The target is ribosome-binding factor A from Thermodesulfobacteriota.

Target sequence: MDYEIFEGLLSRQPAFSRSERVADLLKEEVARMLLSEVKDPRVQGLVTVISVKVTKDLRHANFSVSVIGGLKEERAAIKGLDKASGFIRRSLGKRLRMRRIPELHFRLDETLKAQEKIEGLLRKIHEEG

Starting binder sequence: DEDEIIYLKNIISLLKKAKEAKEKDSPKYKYYIRKLYRHAEQYRSVFGKKSERFDKIFKAAEDSLDNNFDEAIKLFEELLSQ

Computed backbone of the complex, before any changes:
Amino acid sequence: MDYEIFEGLLSRQPAFSRSERVADLLKEEVARMLLSEVKDPRVQGLVTVISVKVTKDLRHANFSVSVIGGLKEERAAIKGLDKASGFIRRSLGKRLRMRRIPELHFRLDETLKAQEKIEGLLRKIHEEG
Amino acid sequence: DEDEIIYLKNIISLLKKAKEAKEKDSPKYKYYIRKLYRHAEQYRSVFGKKSERFDKIFKAAEDSLDNNFDEAIKLFEELLSQ
């Protein structure tokens, strides 16, 4: 492969949409803030950002998060995240020179629980068969 | 760093829950282990590389997560003591 052609392919960075690029950026920045800047004990050191989806109009960012703990801790963390969302959004505005920072919405990631349920059903089918 | 200590302690707490779940033959142990991998990945991503010794111990702890809870707990606790 010609070196110049290879470099040209690399400069054609992913053709992801603007909303996907913004989502990736927000995931990285918010994950850092949740570990080092948000000091609410319901959130600090307890929350991992699993995924972020940003609407096409770039007005809303939906965060799916995992929380260390059981149901009580999960509920408390979501309340803490909701309370901190204004602070997080303002801080993002100072760090990211975007024209507008999306509104931040937080919810628990249910994919791990859904996968556990499916695997449990598969085990029952196998044992019965 | 106080934030790192809090995060490591939370990882250890979740790992102990996974151990208890496995001892009780609960299907939830796989759920806790998958959670642990995601939380450990974020910790490495945010705090970056530390010393070579720290990184080796962290890697060994991650490699123990699914097959040796006592070793994983010991290794994460070692990271706390620095």
């Amino acid at each position: 492969m010609d070196y110049e052609i290879f470099e040209g392919l690399l400069s054609r960075q992913p053709a992801f949409s603007r909303s996907e690029r913004v989502a990736d950026l927000l995931k990285e920045e918010v994950a850092r803030m949740l570990l080092s800047e948000v000091k609410d004990p319901r959130v600090q050191g307890l929350v991992t950002v699993i995924s972020v989806k940003v609407t096409k109009d770039l007005r809303h960012a939906n965060f799916s998060v995992s929380v260390i703990g059981g149901l009580k801790e999960e509920r408390a963390a979501i309340k803490g995240l909701d309370k901190a969302s204004g602070f997080i959004r303002r801080s993002l505005g100072k760090r990211l020179r975007m024209r507008r920072i999306p509104e931040l919405h937080f919810r628990l990631d249910e994919t791990l629980k859904a996968q556990e349920k499916i695997e449990g059903l598969l085990r029952k089918i196998h044992e019965e068969g | 760093d106080e934030d790192e200590i809090i995060y490591l302690k939370n990882i250890i707490s979740l790992l102990k829950k996974a151990k208890e779940a496995k001892e009780k033959d609960s299907p939830k142990y796989k759920y806790y282990i998958r959670k642990l991998y995601r939380h450990a990945e974020q910790y490495r991503s945010v705090f970056g590389k530390k010393s070579e010794r720290f990184d080796k111990i962290f890697k060994a702890a991650e490699d123990s997560l699914d097959n040796n809870f006592d070793e994983a707990i010991k290794l994460f606790e070692e990271l706390l003591s620095q």

Every structure and effect described here is computed, and none rests on a binding measurement.

## Step 1: Asp3Ala + Tyr7Asn + Tyr43Arg

Two changes fall in the binder's first helix and one in its second. The starting design has no reliable pose, so the old residues have no assignable partners.

The modelled interaction gets stronger, and this becomes the working design. Ala3 rests against target Gln44, while Asn7 grazes target Gly45 and Arg43 grazes target Leu35. Removing bulky rings may let the helices settle, but no single change can be credited.

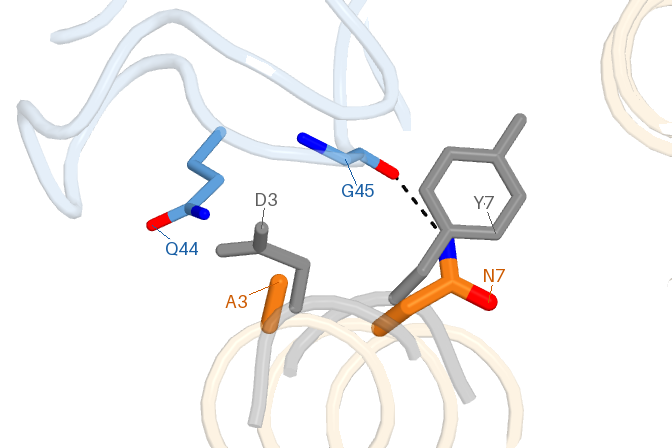
Asp3Ala and Tyr7Asn near target Gln44 and Gly45, with the old binder overlaid on the new pose, old side chains in gray, new ones in orange and target residues in blue. These views use one predicted model apiece and draw its polar contacts as dashes; only those that persist from model to model count as bonds in the text.

## Step 2: Lys30Leu

Binder Lys30, in helix 2, only brushes target Glu119.

The change is predicted to be neutral and is not kept. Leucine makes equally slight contact, suggesting that the lysine's charge contributes little.

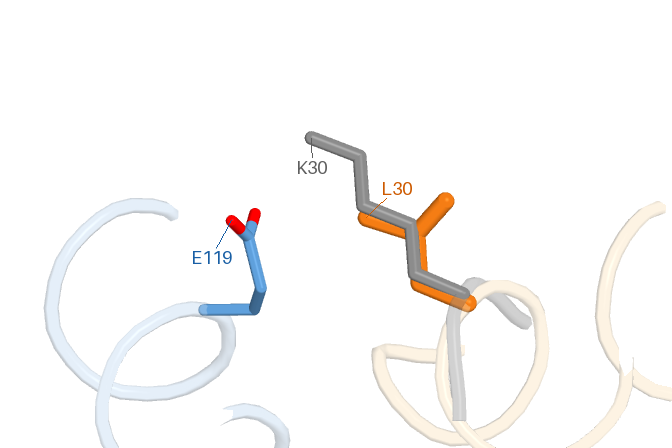
Lys30Leu beside target Glu119.

## Step 3: Arg38Lys + Gln42Glu + Arg43Tyr

In helix 2, Arg38 leans on target Ile50 and Arg43 grazes target Leu35. Gln42 lies against target Ala31, Leu35 and Thr48 and hydrogen-bonds to the backbone of Val47 and Val49.

Predicted affinity is far lower, and the variant is dropped. No dependable pose remains. Glutamate is a plausible culprit, since it cannot donate hydrogen bonds as glutamine does, but the three effects are entangled.

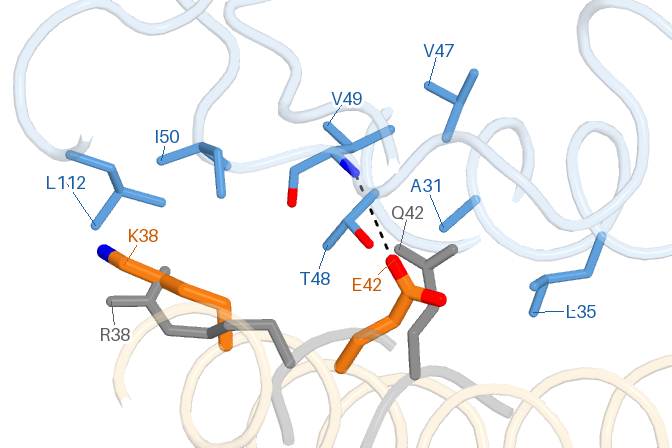
Gln42Glu and Arg38Lys with target Ala31, Leu35 and the Val47 to Ile50 strand.

## Step 4: Arg34Lys

Arg34, also in helix 2, rests on target Leu112 and Gln115.

The variant scores about level with the working design, which stays. Lysine keeps the Leu112 contact and loses Gln115, so either long, basic side chain seems adequate.

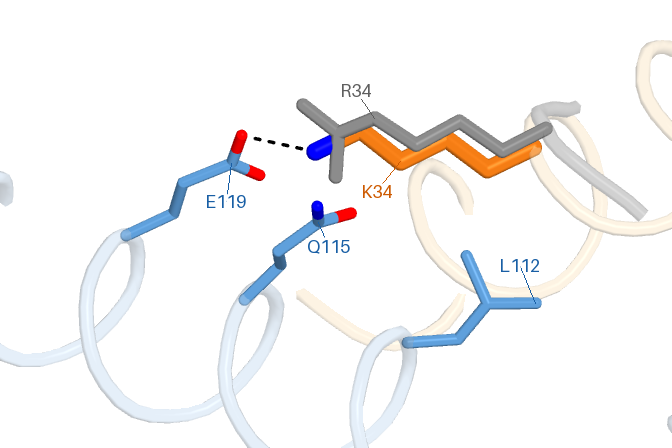
Arg34Lys near target Leu112, Gln115 and Glu119.

## Step 5: Gln42Asn

This change shortens the binder side chain that bonds to the backbone of target Val47 and Val49.

It is predicted to diminish binding and is set aside. The model no longer places the binder with confidence. Asparagine has the same amide but one methylene fewer, probably leaving it short of the strand.

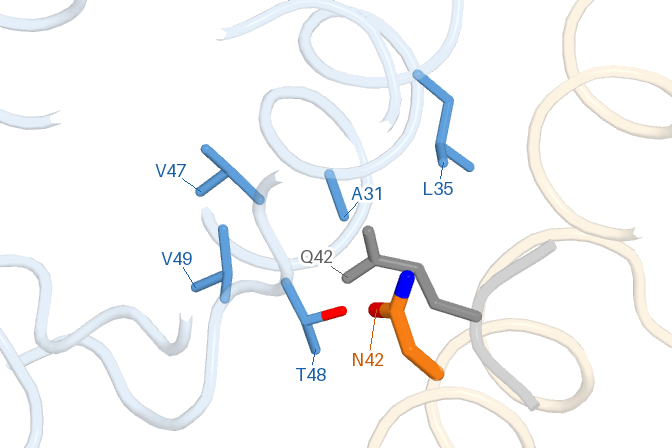
Gln42Asn facing target Val47, Thr48 and Val49.

## Step 6: Pro27Leu

Pro27, in the loop before helix 2, touches target Glu119, Gly120 and Arg123.

Predicted affinity is essentially unchanged, and proline stays. Leucine shifts to target Glu116, and binder Asp25 loses its salt bridge and backbone hydrogen bond to target Arg123. These peripheral contacts appear dispensable.

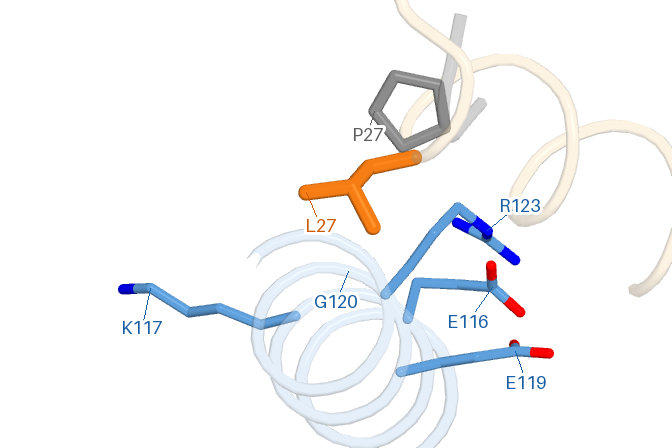
Pro27Leu near target Glu116, Glu119, Gly120 and Arg123.

## Step 7: Asn10Ile + Lys35Leu + Arg38Glu

Asn10, in helix 1, sits against target Leu46, and Arg38 against target Ile50. Lys35, in helix 2, hydrogen-bonds to the backbone of target Val67 and Gly69 and forms a salt bridge with Glu74.

The combination is predicted to be deleterious and is discarded. The pose becomes uncertain. Leucine cannot make the lysine's polar bonds, although the other changes may share responsibility.

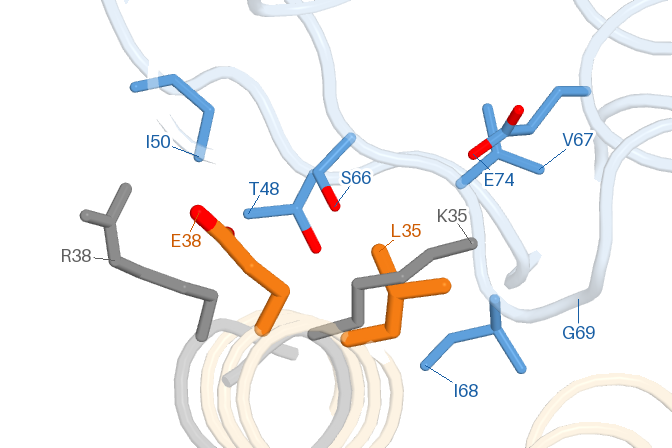
Lys35Leu and Arg38Glu, overlaid on the earlier pose, near target Ile50, Val67, Gly69 and Glu74.

## Step 8: Lys35Met

Here binder Lys35 changes alone, with its links to target Val67, Gly69 and Glu74 in question.

The modelled interaction gets weaker, so lysine stays. Again there is no trustworthy pose. Methionine is similarly long and flexible, which points to the charged amino group as the useful feature.

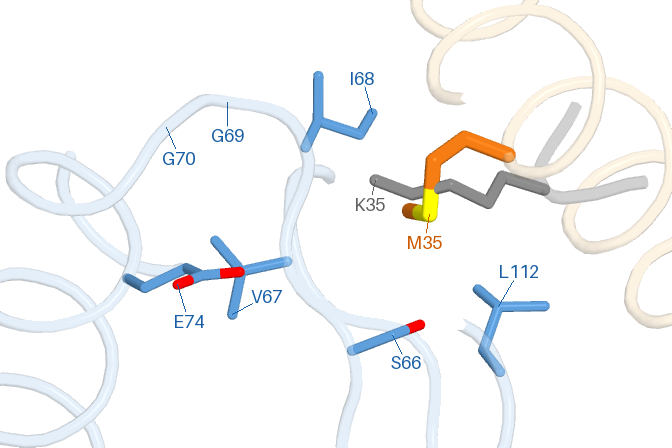
Lys35Met near target Val67, Gly69 and Glu74.

## Step 9: Gln42Leu

A hydrocarbon side chain replaces binder Gln42, which both touches target Ala31, Leu35 and Thr48 and bonds to the strand backbone.

The variant scores far below the working design and is abandoned. It has no settled pose. Leucine could suit the nonpolar neighbours, but would presumably leave the backbone groups without a partner.

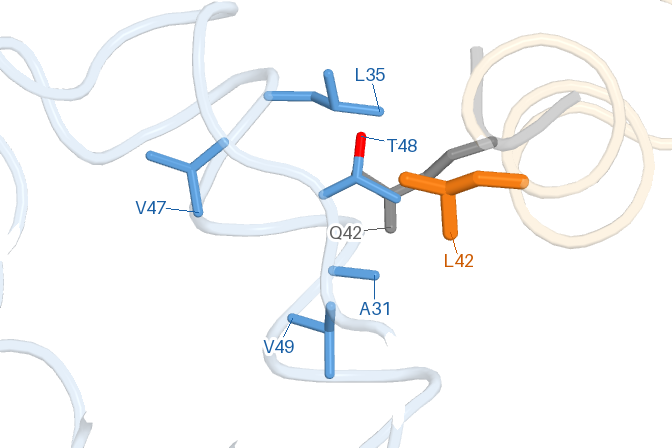
Gln42Leu among target Ala31, Leu35, Val47, Thr48 and Val49.

## Step 10: Phe69Leu

Phe69, in the binder's fourth helix, has no lasting contact with the target.

The change is predicted to be beneficial and joins the working design. Leucine makes no steady contact either, and binder Tyr31 loses its contact with target Glu116. The interface does not explain the gain, which may reflect packing within the binder.

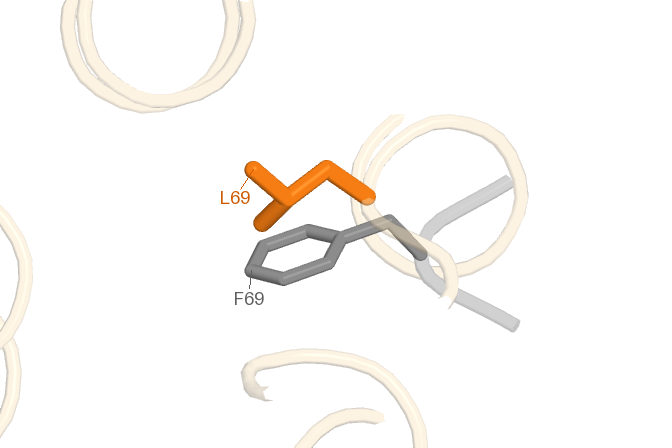
Phe69Leu, with no target residue close enough to draw.

## Step 11: Arg38Val

Binder Arg38 now lies across target Ile50 and Leu112, both hydrophobic.

Predicted affinity is much higher, and valine is carried forward. It retains only the Ile50 contact, and helix 1 shifts. Ala3 moves from target Gln44 to Ser36, Ile6 takes up Gln44, Asn7 trades its backbone hydrogen bond from target Gly45 to Leu35, and Leu14 leaves target Gly69. A compact nonpolar group probably fits this patch better than a long, charged one, letting the binder reseat.

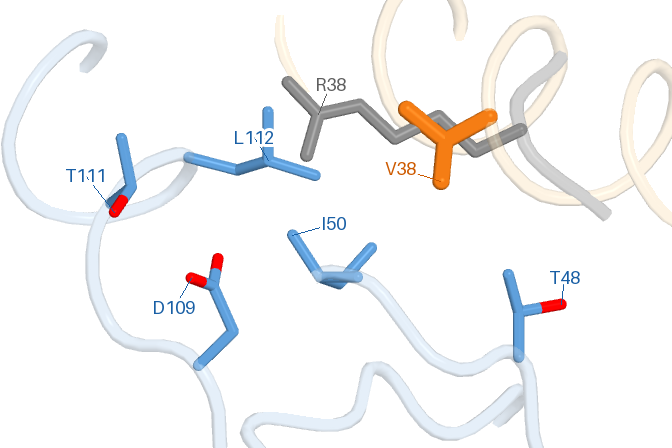
Arg38Val near target Thr48, Ile50 and Leu112.

## Step 12: Ile6Phe + Arg43Gln + Phe47Gln

Binder Ile6 touches target Gln44. Arg43 now rests on target Leu35 and hydrogen-bonds to Thr48 and the Gly45 backbone. Phe47, further along helix 2, covers target Leu35 and Ser36.

The modelled interaction gets much weaker, and none of the changes is kept. Phe6 still reaches target Gln44, but Gln43 only skims Leu35 and Gln47 has no stable partner. Binder Ala3 and Asn7 lose their hold on target Ser36 and Leu35, despite new contacts elsewhere. Uncovering Leu35 and losing the arginine's bonds are likely costs, though they cannot be separated.

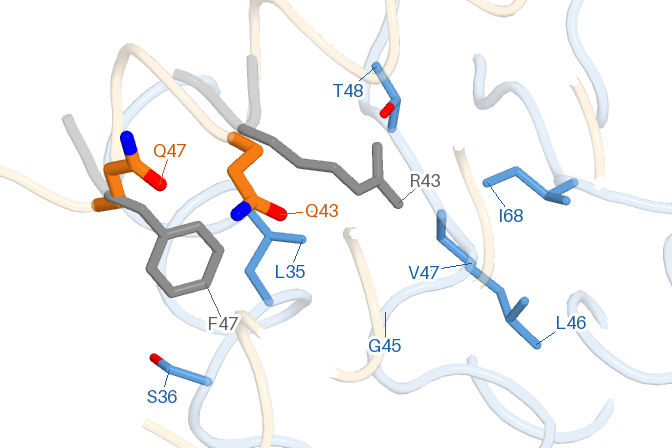
Arg43Gln and Phe47Gln near target Leu35, Ser36, Gly45 and Thr48.

## Step 13: Lys28Arg

Lys28, at the start of helix 2, makes glancing contact with target Glu116.

This is predicted to diminish binding sharply, so lysine remains. Arginine gains a salt bridge with Glu116, yet helix 1 reverts to the contacts it had before Arg38Val. The new ion pair may pull the binder out of its more favorable seating.

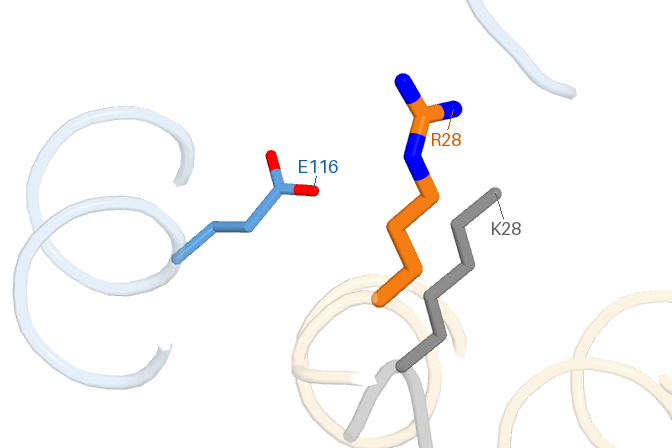
Lys28Arg beside target Glu116.

## Step 14: Ser26Glu

Ser26 lies in the binder loop before helix 2, without a consistent target partner.

The predicted effect is negligible, and serine is retained. Glutamate finds no partner either, so its charge probably goes unfelt at the interface.

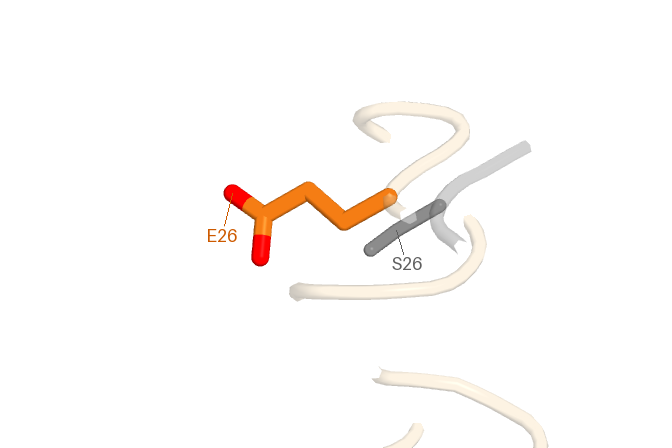
Ser26Glu, with no target residue within drawing range.

## Step 15: Val38Thr

A hydroxyl replaces one methyl of binder Val38, which sits on target Ile50.

The variant scores far below the working design and goes no further. Threonine only grazes target Thr48, Ile50 and Leu112. Binder His39 loses its contact with target Thr48 and its hydrogen bond to Ser66, and Asn7 loses its bond to target Leu35. New hydrogen bonds from binder Tyr31 and Lys35 do not compensate. Since valine and threonine are similar in shape, polarity is the likely problem.

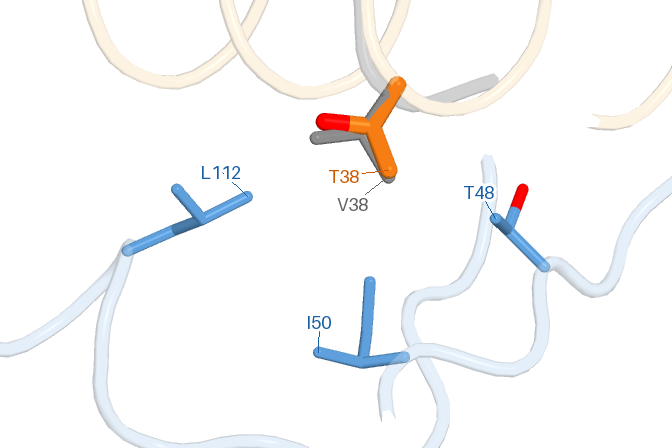
Val38Thr near target Thr48, Ile50 and Leu112.

## Step 16: Lys30Tyr

Binder Lys30 still makes only marginal contact with target Glu119.

Tyrosine is predicted to be strongly deleterious and is not adopted. Its ring lies against target Glu119, Gly120 and Arg123, and it hydrogen-bonds to Arg123, but binder His39 loses its contacts with target Ser66 and Val67. Leucine was tolerated here in an earlier design, so the larger ring may improve its hold on the rim at the centre's expense.

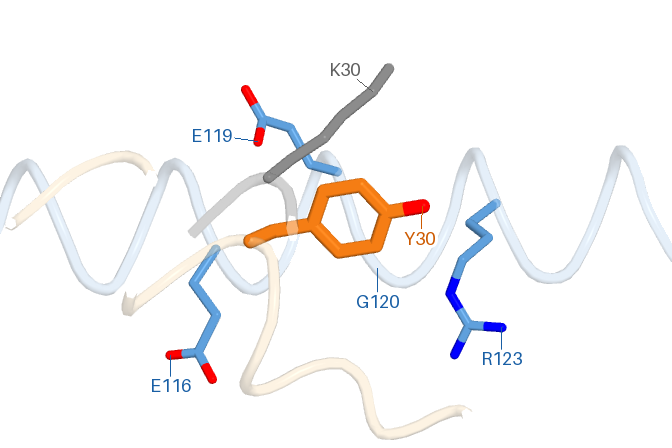
Lys30Tyr near target Glu119, Gly120 and Arg123.

## Step 17: Gln42Leu

This change returns in the present working design, where binder Gln42 touches target Ala31 and Thr48 and hydrogen-bonds to the Val49 backbone.

Predicted affinity is again far lower, and glutamine stays. The binder has no reliable placement, suggesting that the intervening gains cannot replace this polar anchor.

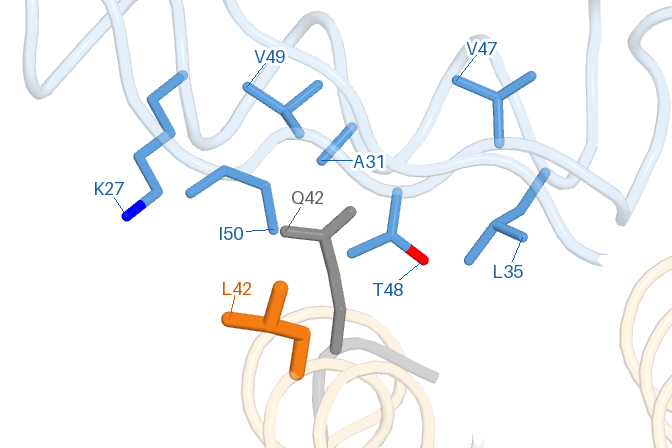
Gln42Leu with target Ala31, Thr48 and Val49.

## Step 18: Tyr31Phe

Tyr31, in helix 2, lies along target Leu112, Lys113 and Glu116. The change removes only its hydroxyl.

The modelled interaction gets much weaker, so tyrosine is kept. Phenylalanine holds Leu112 and Lys113 but loses Glu116. Further off, binder Arg43 loses target Leu35 and its bond to Gly45, while Asn7 switches from Leu35 to Gly45. The hydroxyl may help orient the binder, although the local contacts do not explain so large a loss.

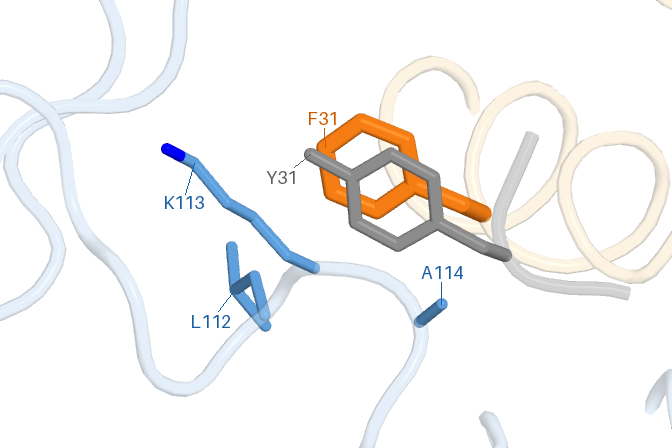
Tyr31Phe near target Leu112, Lys113 and Ala114, with the old binder overlaid on the new pose.

## The resulting design

The best design overall emerges from step 11 and carries Asp3Ala + Tyr7Asn + Arg38Val + Tyr43Arg + Phe69Leu. It scores far above the start and has a confidently predicted interface.

Final binder sequence: DEAEIINLKNIISLLKKAKEAKEKDSPKYKYYIRKLYVHAEQRRSVFGKKSERFDKIFKAAEDSLDNNLDEAIKLFEELLSQ

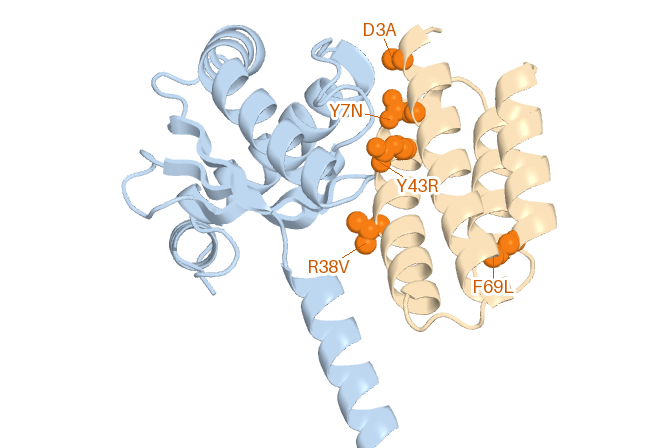
The final complex, with the target pale blue, the binder pale orange and side chains that differ from the start shown as orange spheres.

## What this target wants

The predictions favor an interface carried by the binder's second helix. Position 42 calls for glutamine, a neutral amide long enough to reach the target's Val49 backbone. Position 38 suits a small nonpolar side chain against target Ile50. Position 35 favors lysine, which bonds to the target's Val67 backbone, and position 31 favors tyrosine, hydroxyl included, along target Leu112 to Glu116.

Binder His39 bonds to target Thr48 and Ser66, while Arg43, Val46 and Phe47 surround target Leu35, though none was tested alone. Helix 1 adds hydrogen bonds from Asn7 and Asn10 to the target backbone at Leu35 and Gly45. Away from the interface, leucine is preferred to phenylalanine at binder position 69.

The predictions argue against shortening Gln42, making positions 35 or 42 nonpolar, and placing threonine or arginine at 38. They also discourage arginine at 28 and tyrosine at 30, whose extra bonds to the target's Glu116 to Arg123 rim come with lost contacts elsewhere and much lower predicted affinity.